The binder covered a broad surface of the target, a phytase domain-containing protein from Gammaproteobacteria. Its first strand paired with a strand near the target's C-terminus, its last paired with one near the N-terminus, and its middle strands lay against the largely hydrophobic surface between them.

Target sequence: MQIHVDDSTKSLNAADAEQLTLGLTASGNKGYEGLAYDSKGKRLFVARERDPVQIIEVRGFPRVNADAPGNLQVITDGKRDGKLSVRDLSSLQFDEASGHLLALSDESKRILELDTTGRPIGSGSLKEGDMGLSKSVPQAEGMAMDDEGTLYLVSEPNLFYVFRKP

Starting minibinder, 64 residues: MKYKAAKIKDDKDVTILSENEVEIDGKVIYISRKGDGLAVKQKPGKREFILSLNEDTVYAYELQ

Computed backbone of the complex, before any changes:
Amino acid sequence: MQIHVDDSTKSLNAADAEQLTLGLTASGNKGYEGLAYDSKGKRLFVARERDPVQIIEVRGFPRVNADAPGNLQVITDGKRDGKLSVRDLSSLQFDEASGHLLALSDESKRILELDTTGRPIGSGSLKEGDMGLSKSVPQAEGMAMDDEGTLYLVSEPNLFYVFRKP
Amino acid sequence: MKYKAAKIKDDKDVTILSENEVEIDGKVIYISRKGDGLAVKQKPGKREFILSLNEDTVYAYELQ
């Protein structure tokens, strides 16, 4: 598999990449739909979209960024996942400044905020009238954050939202 | 969560550079526009890497 980044001329070969296979789920779920990385804590987060909604934390991957030779740890929390109270997860984003994980639910029109320990501590609504929105976000697909803490959200059809803290 | 939408832009206001790259306000933002994962760059020291999710596998690509 090849991935293009920066300048659209670079190609990355999957055969040269370190890989982590999470395994297929038994219930025929829709698969994994979100990826975020905590650079300081060296934690990878992966979201299962639904059936059930799940956030998986991984430590020790990638090895090129590990502080020390360490075991790969895959951490799940079914009780926490059951309390997320969203219909799906469409994207993840890690906020380096706060140490909080953001989880996007398109079907629930919400962005959840989880604290450093993975506990839900709040959410923002993507519906009309909330977070400065004049219209509900129609189909939220992904999130990103820049070095200044600006949160970007993309929705079909080719809508881009720029969110800042007041 | 205390975010407020500052701007809502469409494809006339941004440059779509690739599946996962959009230039917004002169800054390249790496954002997955499909449900197959996101590239993440980390810049401590000498090494950068990009993370990608495809099906049930996460790939880590070391940049030189």

Binding was never measured; all structures and outcomes here were computed predictions. Each design was made from the best one so far, the current lead, and compared with it.

The first design combined Lys9→Glu, Asp56→Val and Tyr61→Val. Binder Lys9 had paired with target Phe160 through the backbone, Asp56 had hydrogen-bonded to target Leu22 and Gly23, and Tyr61 had covered target Leu12, Asn13, Ala14 and Ala17. This binder was predicted to bind more weakly than the starting one. Val56 lost the bond to Gly23, and Val61 reached only Leu12 and Ala17. Either loss could have contributed, while the pairing at position 9 survived.

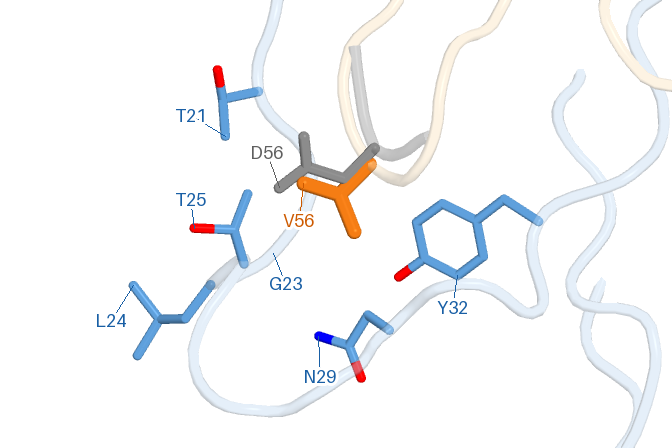
Asp56→Val near target Gly23, Leu24, Asn29 and Tyr32, with the old side chain gray, the new one orange and target residues blue. Dashes in these pictures mark polar contacts in a single prediction; some don't hold up in repeat predictions, and the text doesn't count them.

Tyr3→Asp changed a binder loop residue that had rested against target Leu151, Phe163, Arg164 and Lys165. With the current lead as the baseline, it lowered predicted affinity. Aspartate only grazed target Lys165 and Pro166, and the binder's first strand lost backbone bonds to target Arg164 and Phe160. The aromatic ring had probably helped hold that strand in place.

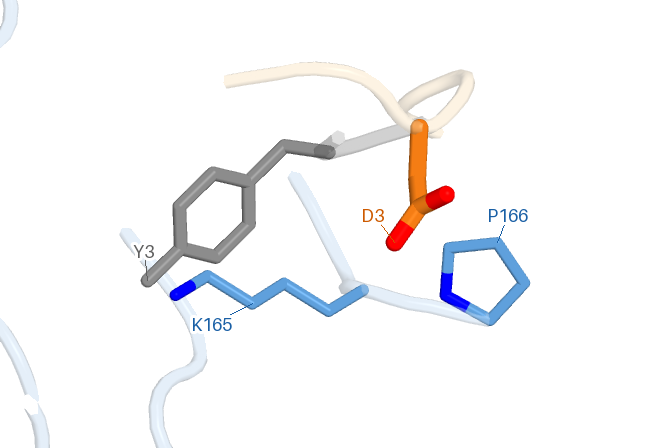
Tyr3→Asp near target Lys165 and Pro166, with the old binder laid onto the new pose.

Ile16→Val, Ile29→Met and Leu53→Phe came together. Binder Ile16 had brushed target Asn158, Ile29 had met target Tyr152, and Leu53 had sat against target Tyr32 and Leu35. The combination was worth a look because it severely impaired predicted binding. The binder could not be placed reliably, so no contacts were available to explain the loss.

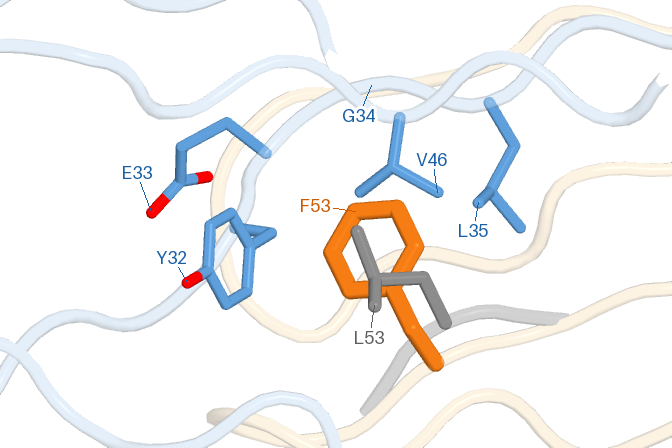
Leu53→Phe with target Tyr32, Leu35 and Val46.

Ile29→Leu altered only the third-strand binder residue that touched target Tyr152. Introduced into the binder, it left predicted affinity about the same, and it was not kept. Leucine still met Tyr152, although binder Ile31 no longer did. The site seemed to accept either branching pattern in a hydrophobic side chain of this size.

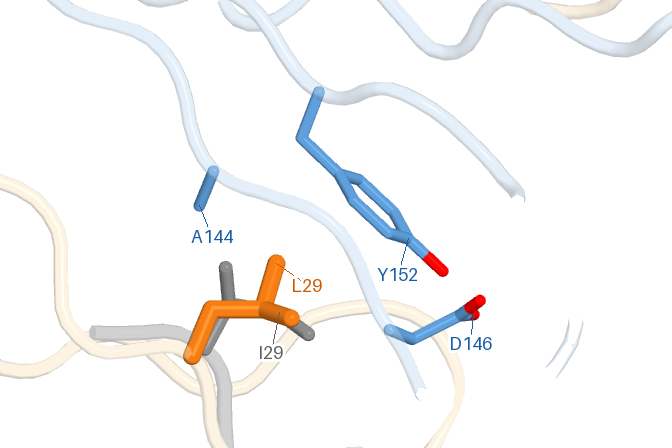
Ile29→Leu with target Ala144, Asp146 and Tyr152.

The next design carried Lys7→Ile, Ile31→Trp and Tyr61→Leu. Binder Lys7 had paired with target Val162, Ile31 had nestled against target residues 142–144 and 152–154, and Tyr61 had covered the patch around target Ala14. This binder was expected to bind more weakly than the current lead. Ile7 lost the backbone pairing, Trp31 left target Gly142, Tyr152 and Leu153 while reaching Phe160, and Leu61 gave up target Asn13 and Ala14. Tryptophan may have been too bulky, but its effect was not isolated.

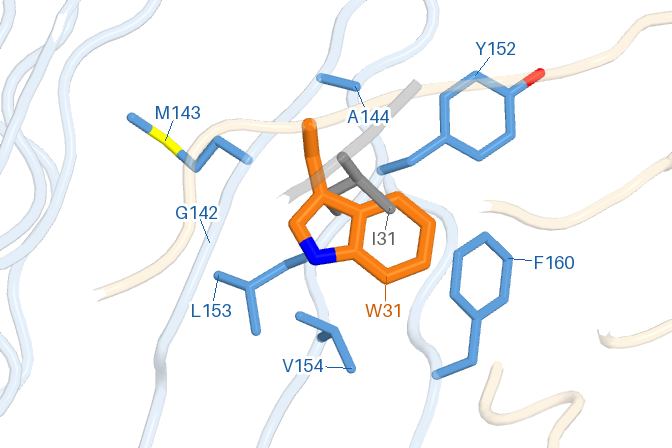
Ile31→Trp with target Met143, Ala144, Tyr152, Val154 and Phe160.

Asp36→Tyr replaced a binder loop residue that had scarcely reached target Glu33. Against the current lead, it kept predicted affinity near baseline and was not retained. Tyrosine found no lasting partner on the target, which probably explained why the added ring brought no benefit.

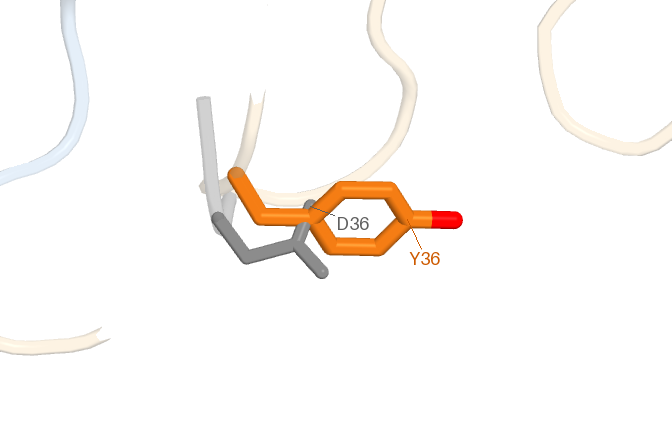
Asp36→Tyr, with no target residue near enough to be drawn.

Tyr3→Trp, Leu51→Ser and Asp56→Leu affected separate patches. Binder Tyr3 had lain by target Leu151 and Phe163, Leu51 by target Tyr37 and Pro62, and Asp56 by target Gly23, Leu24 and Tyr32. This set deserved attention because it greatly weakened predicted binding. No dependable bound arrangement emerged, leaving open whether the larger ring, the lost hydrophobic side chain or the lost carboxylate mattered most.

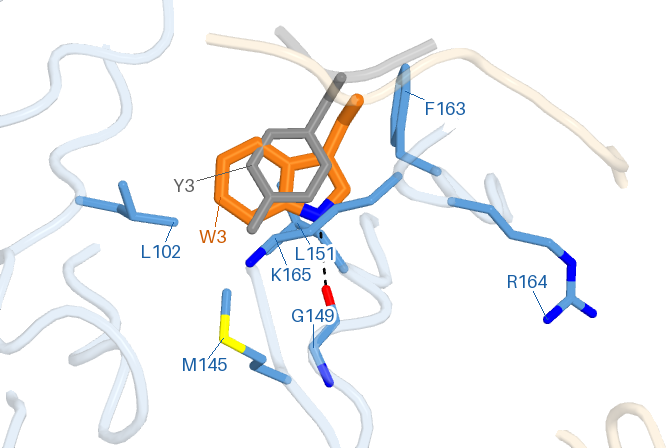
Tyr3→Trp with target Leu151, Phe163, Arg164 and Lys165.

Ala5→Leu enlarged a residue in the binder's first strand that had touched target Phe163 and shared a backbone hydrogen bond with target Met131. Once introduced, it gave an improved predicted affinity, and this design became the current lead. Leucine kept those interactions and also reached target Gly132, Leu133 and Tyr161. It apparently filled a hydrophobic recess that a methyl group had left partly empty.

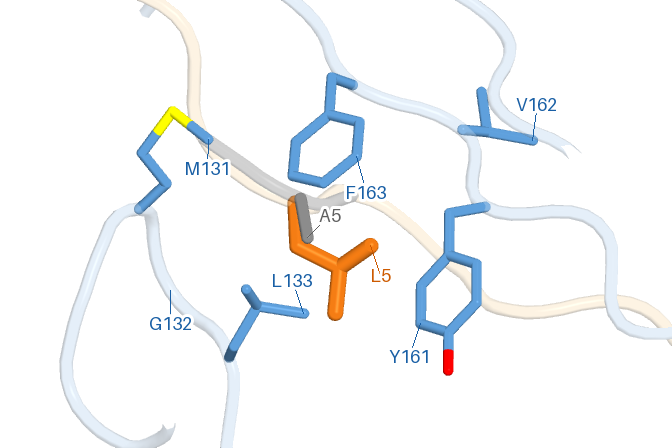
Ala5→Leu with target Met131, Gly132, Leu133, Tyr161 and Phe163.

Val58→Ile was evaluated in the binder's last strand, where valine had paired with target Leu20 and contacted target Leu35, Leu44 and Phe61. This binder was predicted to bind about as strongly as the current lead, which stayed in place. Isoleucine preserved the pairing but exchanged Leu35 for target Leu22, seemingly an even trade of hydrophobic contact.

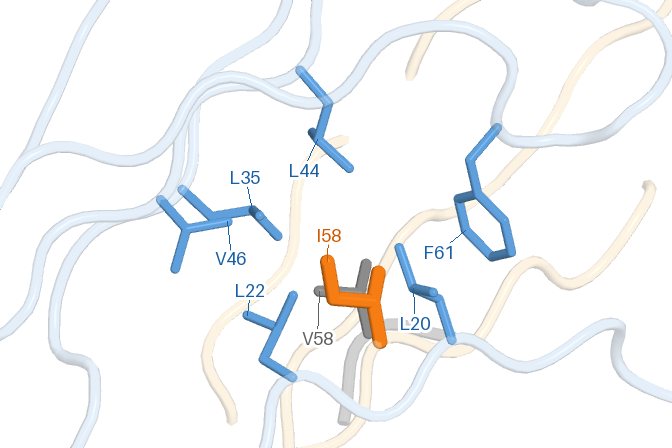
Val58→Ile with target Leu20, Leu22, Leu35, Leu44 and Phe61.

Asp56→Gln removed the charge from a binder loop residue that had hydrogen-bonded to the backbone of target Leu22, Gly23 and Leu24. Relative to the current lead, computed affinity stayed near baseline, and aspartate was retained. Glutamine kept the Leu22 bond and found the backbone of target Gly28 in place of the others. A polar side chain therefore appeared sufficient here, even without a negative charge.

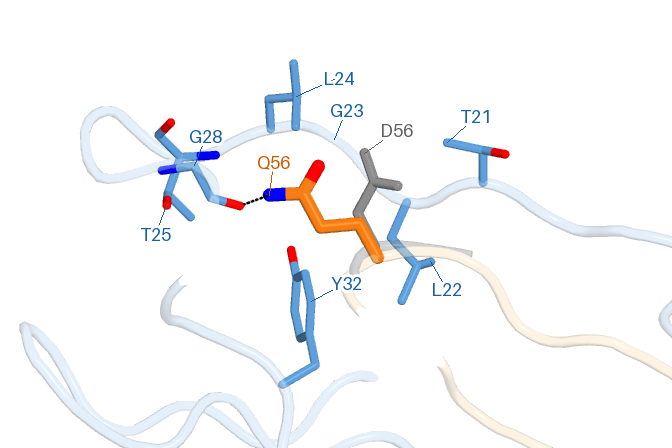
Asp56→Gln with target Leu22, Gly23, Leu24, Gly28 and Tyr32.

Lys9→Leu changed a first-strand binder residue that had been held to target Phe160 by a backbone hydrogen bond. It was instructive because it hardly moved predicted binding, and it was not carried forward. Leucine made the same bond, as glutamate had earlier, suggesting that this position worked mainly through its backbone.

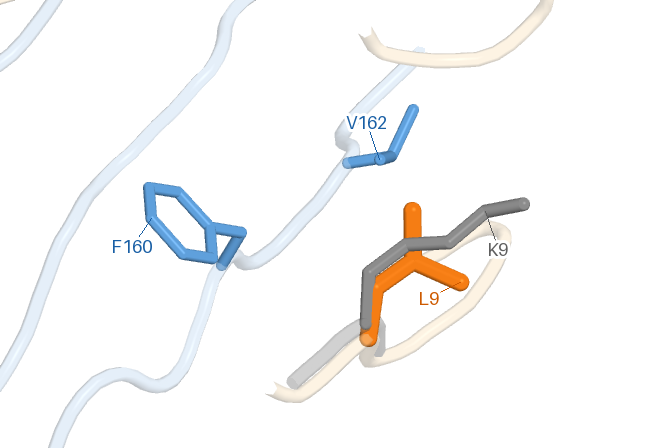
Lys9→Leu with target Phe160 and Val162.

Lys4→Tyr, Asp25→Glu and Gln42→Ile were made together. Binder Lys4 had touched target Gly132 and paired with target Arg164, whereas Asp25 and Gln42 had no persistent contacts in the current lead. Introduced into the binder, they improved predicted affinity, and all three joined Leu5 in the current lead. Tyr4 kept the pairing and lay against target Met131 and Pro166, Glu25 formed a salt bridge with Arg164, and Ile42 met target Tyr37 and Pro62. The binder loop at Lys34 and Gly35 also gained hydrogen bonds to target Glu141 and Glu33. Added nonpolar contact and the longer acid's reach were both plausible causes, but no single replacement could be credited.

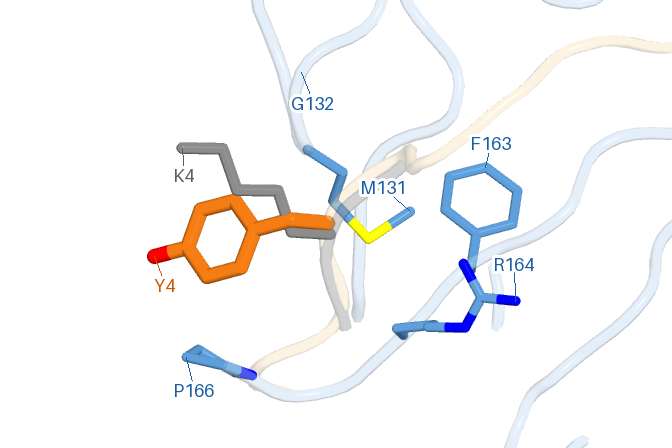
Lys4→Tyr with target Met131, Gly132, Arg164 and Pro166.

Another design combined Lys43→Gly, Glu55→Trp and Asp56→Ile, all in binder loops. Lys43 and Glu55 had only skimmed target Ser39 and Tyr32, respectively, while Asp56 had bonded to the backbone of target residues 22–24. This binder was predicted to bind far more weakly than the current lead. Gly43 had no stable partner, Trp55 touched target Lys30, and Ile56 lost the bonds to target Gly23 and Leu24. Binder Lys34 also lost its salt bridge with target Glu49. The result fitted a preference for polarity at position 56 without proving it.

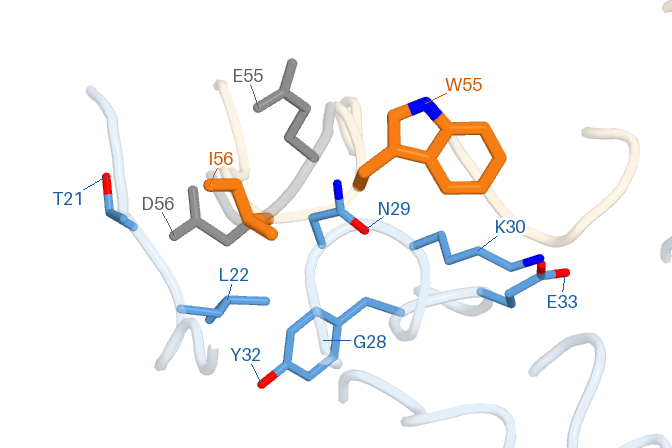
Asp56→Ile and Glu55→Trp with target Leu22, Lys30 and Tyr32.

Tyr3→Val put a small hydrophobic side chain where the binder's ring had contacted target Leu151, Phe163, Arg164 and Lys165. With the current lead as the baseline, it reduced modelled affinity. Valine made only glancing contact with the target's last few residues and missed Leu151 and Phe163. Like aspartate, it was probably too short to reach them.

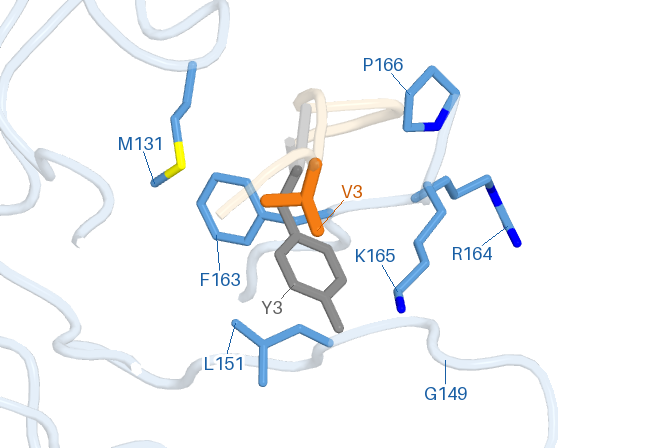
Tyr3→Val with target Leu151, Phe163, Arg164, Lys165 and Pro166.

Tyr30→Phe, Lys41→Ala and Ala60→Leu all fell in binder strands. Tyr30 had lightly touched target Asp6 and Ala144, Lys41 had lacked a regular partner, and Ala60 had paired with target Glu18 while fitting against target Phe61 and Pro62. The design merited a look because it sharply impaired predicted binding. Phe30 and Ala41 made little or no contact, and Leu60 kept the pairing but lost Phe61. That a larger residue made less contact hinted at a cramped site, although the other replacements could have contributed.

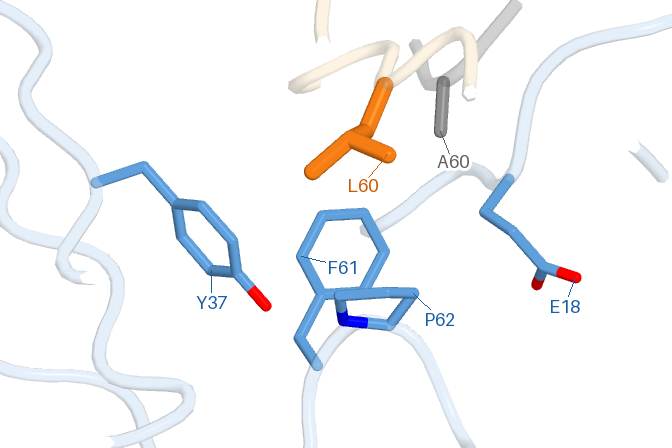
Ala60→Leu with target Glu18, Tyr37, Phe61 and Pro62.

Leu5→Ser replaced the binder side chain that had lain among target Gly132, Leu133, Tyr161 and Phe163. Introduced into the current lead, it compromised predicted affinity. Serine hydrogen-bonded to the backbone of target Met131, Gly132 and Leu133, but of the packing partners it kept only Phe163. The new bonds apparently could not repay the lost hydrophobic burial, consistent with leucine's advantage over alanine.

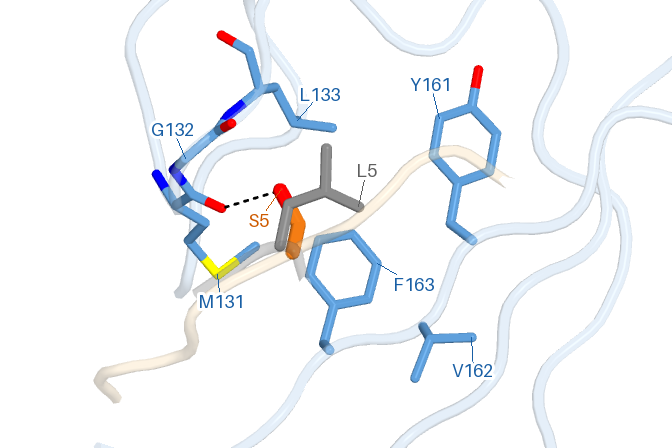
Leu5→Ser with target Met131, Gly132, Leu133, Tyr161 and Phe163.

Tyr3→Leu, Ala6→Leu and Arg33→Ala were evaluated together. Binder Tyr3 had occupied the patch at target Leu151 and Phe163, Ala6 had paired with target Val162, and Arg33 had formed a salt bridge with target Glu141 while touching target Val154. This binder was expected to bind much more weakly than the current lead. Leu3 held no lasting contact, Leu6 lost its pairing and met Val154 instead, and Ala33 touched Glu141 without the salt bridge. The first strand had probably shifted, though the cause could not be assigned to one replacement.

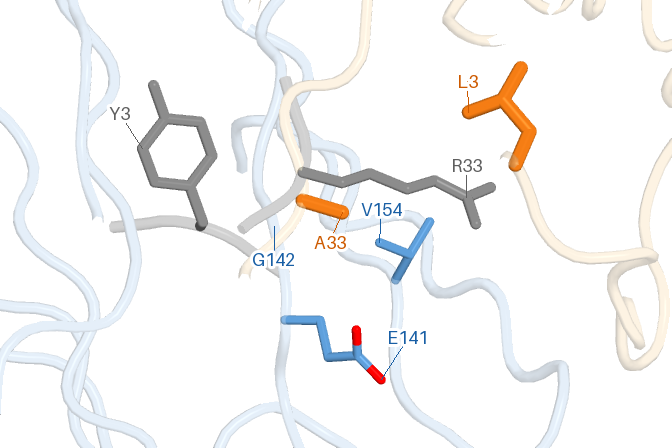
Tyr3→Leu and Arg33→Ala with target Glu141, Gly142 and Val154, the old binder being laid onto the new pose.

The best design overall carried Lys4→Tyr, Ala5→Leu, Asp25→Glu and Gln42→Ile. It was predicted to bind far better than the starting binder, and its interface was modelled with confidence.

Final sequence: MKYYLAKIKDDKDVTILSENEVEIEGKVIYISRKGDGLAVKIKPGKREFILSLNEDTVYAYELQ

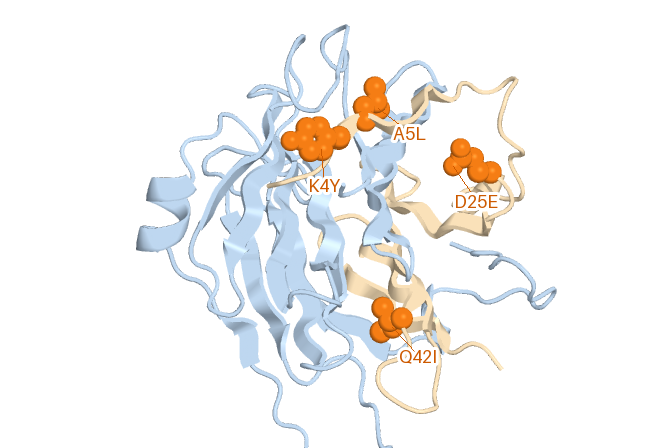
The final complex, with the target pale blue, the binder pale orange and the side chains that differ from the start as orange spheres.

Taken together, the predictions favored a binder that kept its backbone pairing at both ends, with its first strand along target Phe160 to Arg164 and its last along target Glu18 to Leu20. The clearest side-chain preferences were tyrosine at binder position 3, reaching target Leu151 and Phe163, and leucine at position 5, reaching target Leu133 and Tyr161. An aromatic residue at binder position 4, glutamate at 25 opposite target Arg164, and a hydrophobic residue at 42 against target Tyr37 and Pro62 were favored as a group. Binder positions 29 and 58 tolerated similar aliphatic residues, 56 accepted aspartate or glutamine, and single replacements at 9 and 36 made little difference.

The predictions disfavored short side chains at binder positions 3 and 5. More tentatively, because these changes came only in combinations, they argued against added bulk at 6, 31 and 60, a nonpolar residue at 56, and removal of the arginine at 33 that faced target Glu141.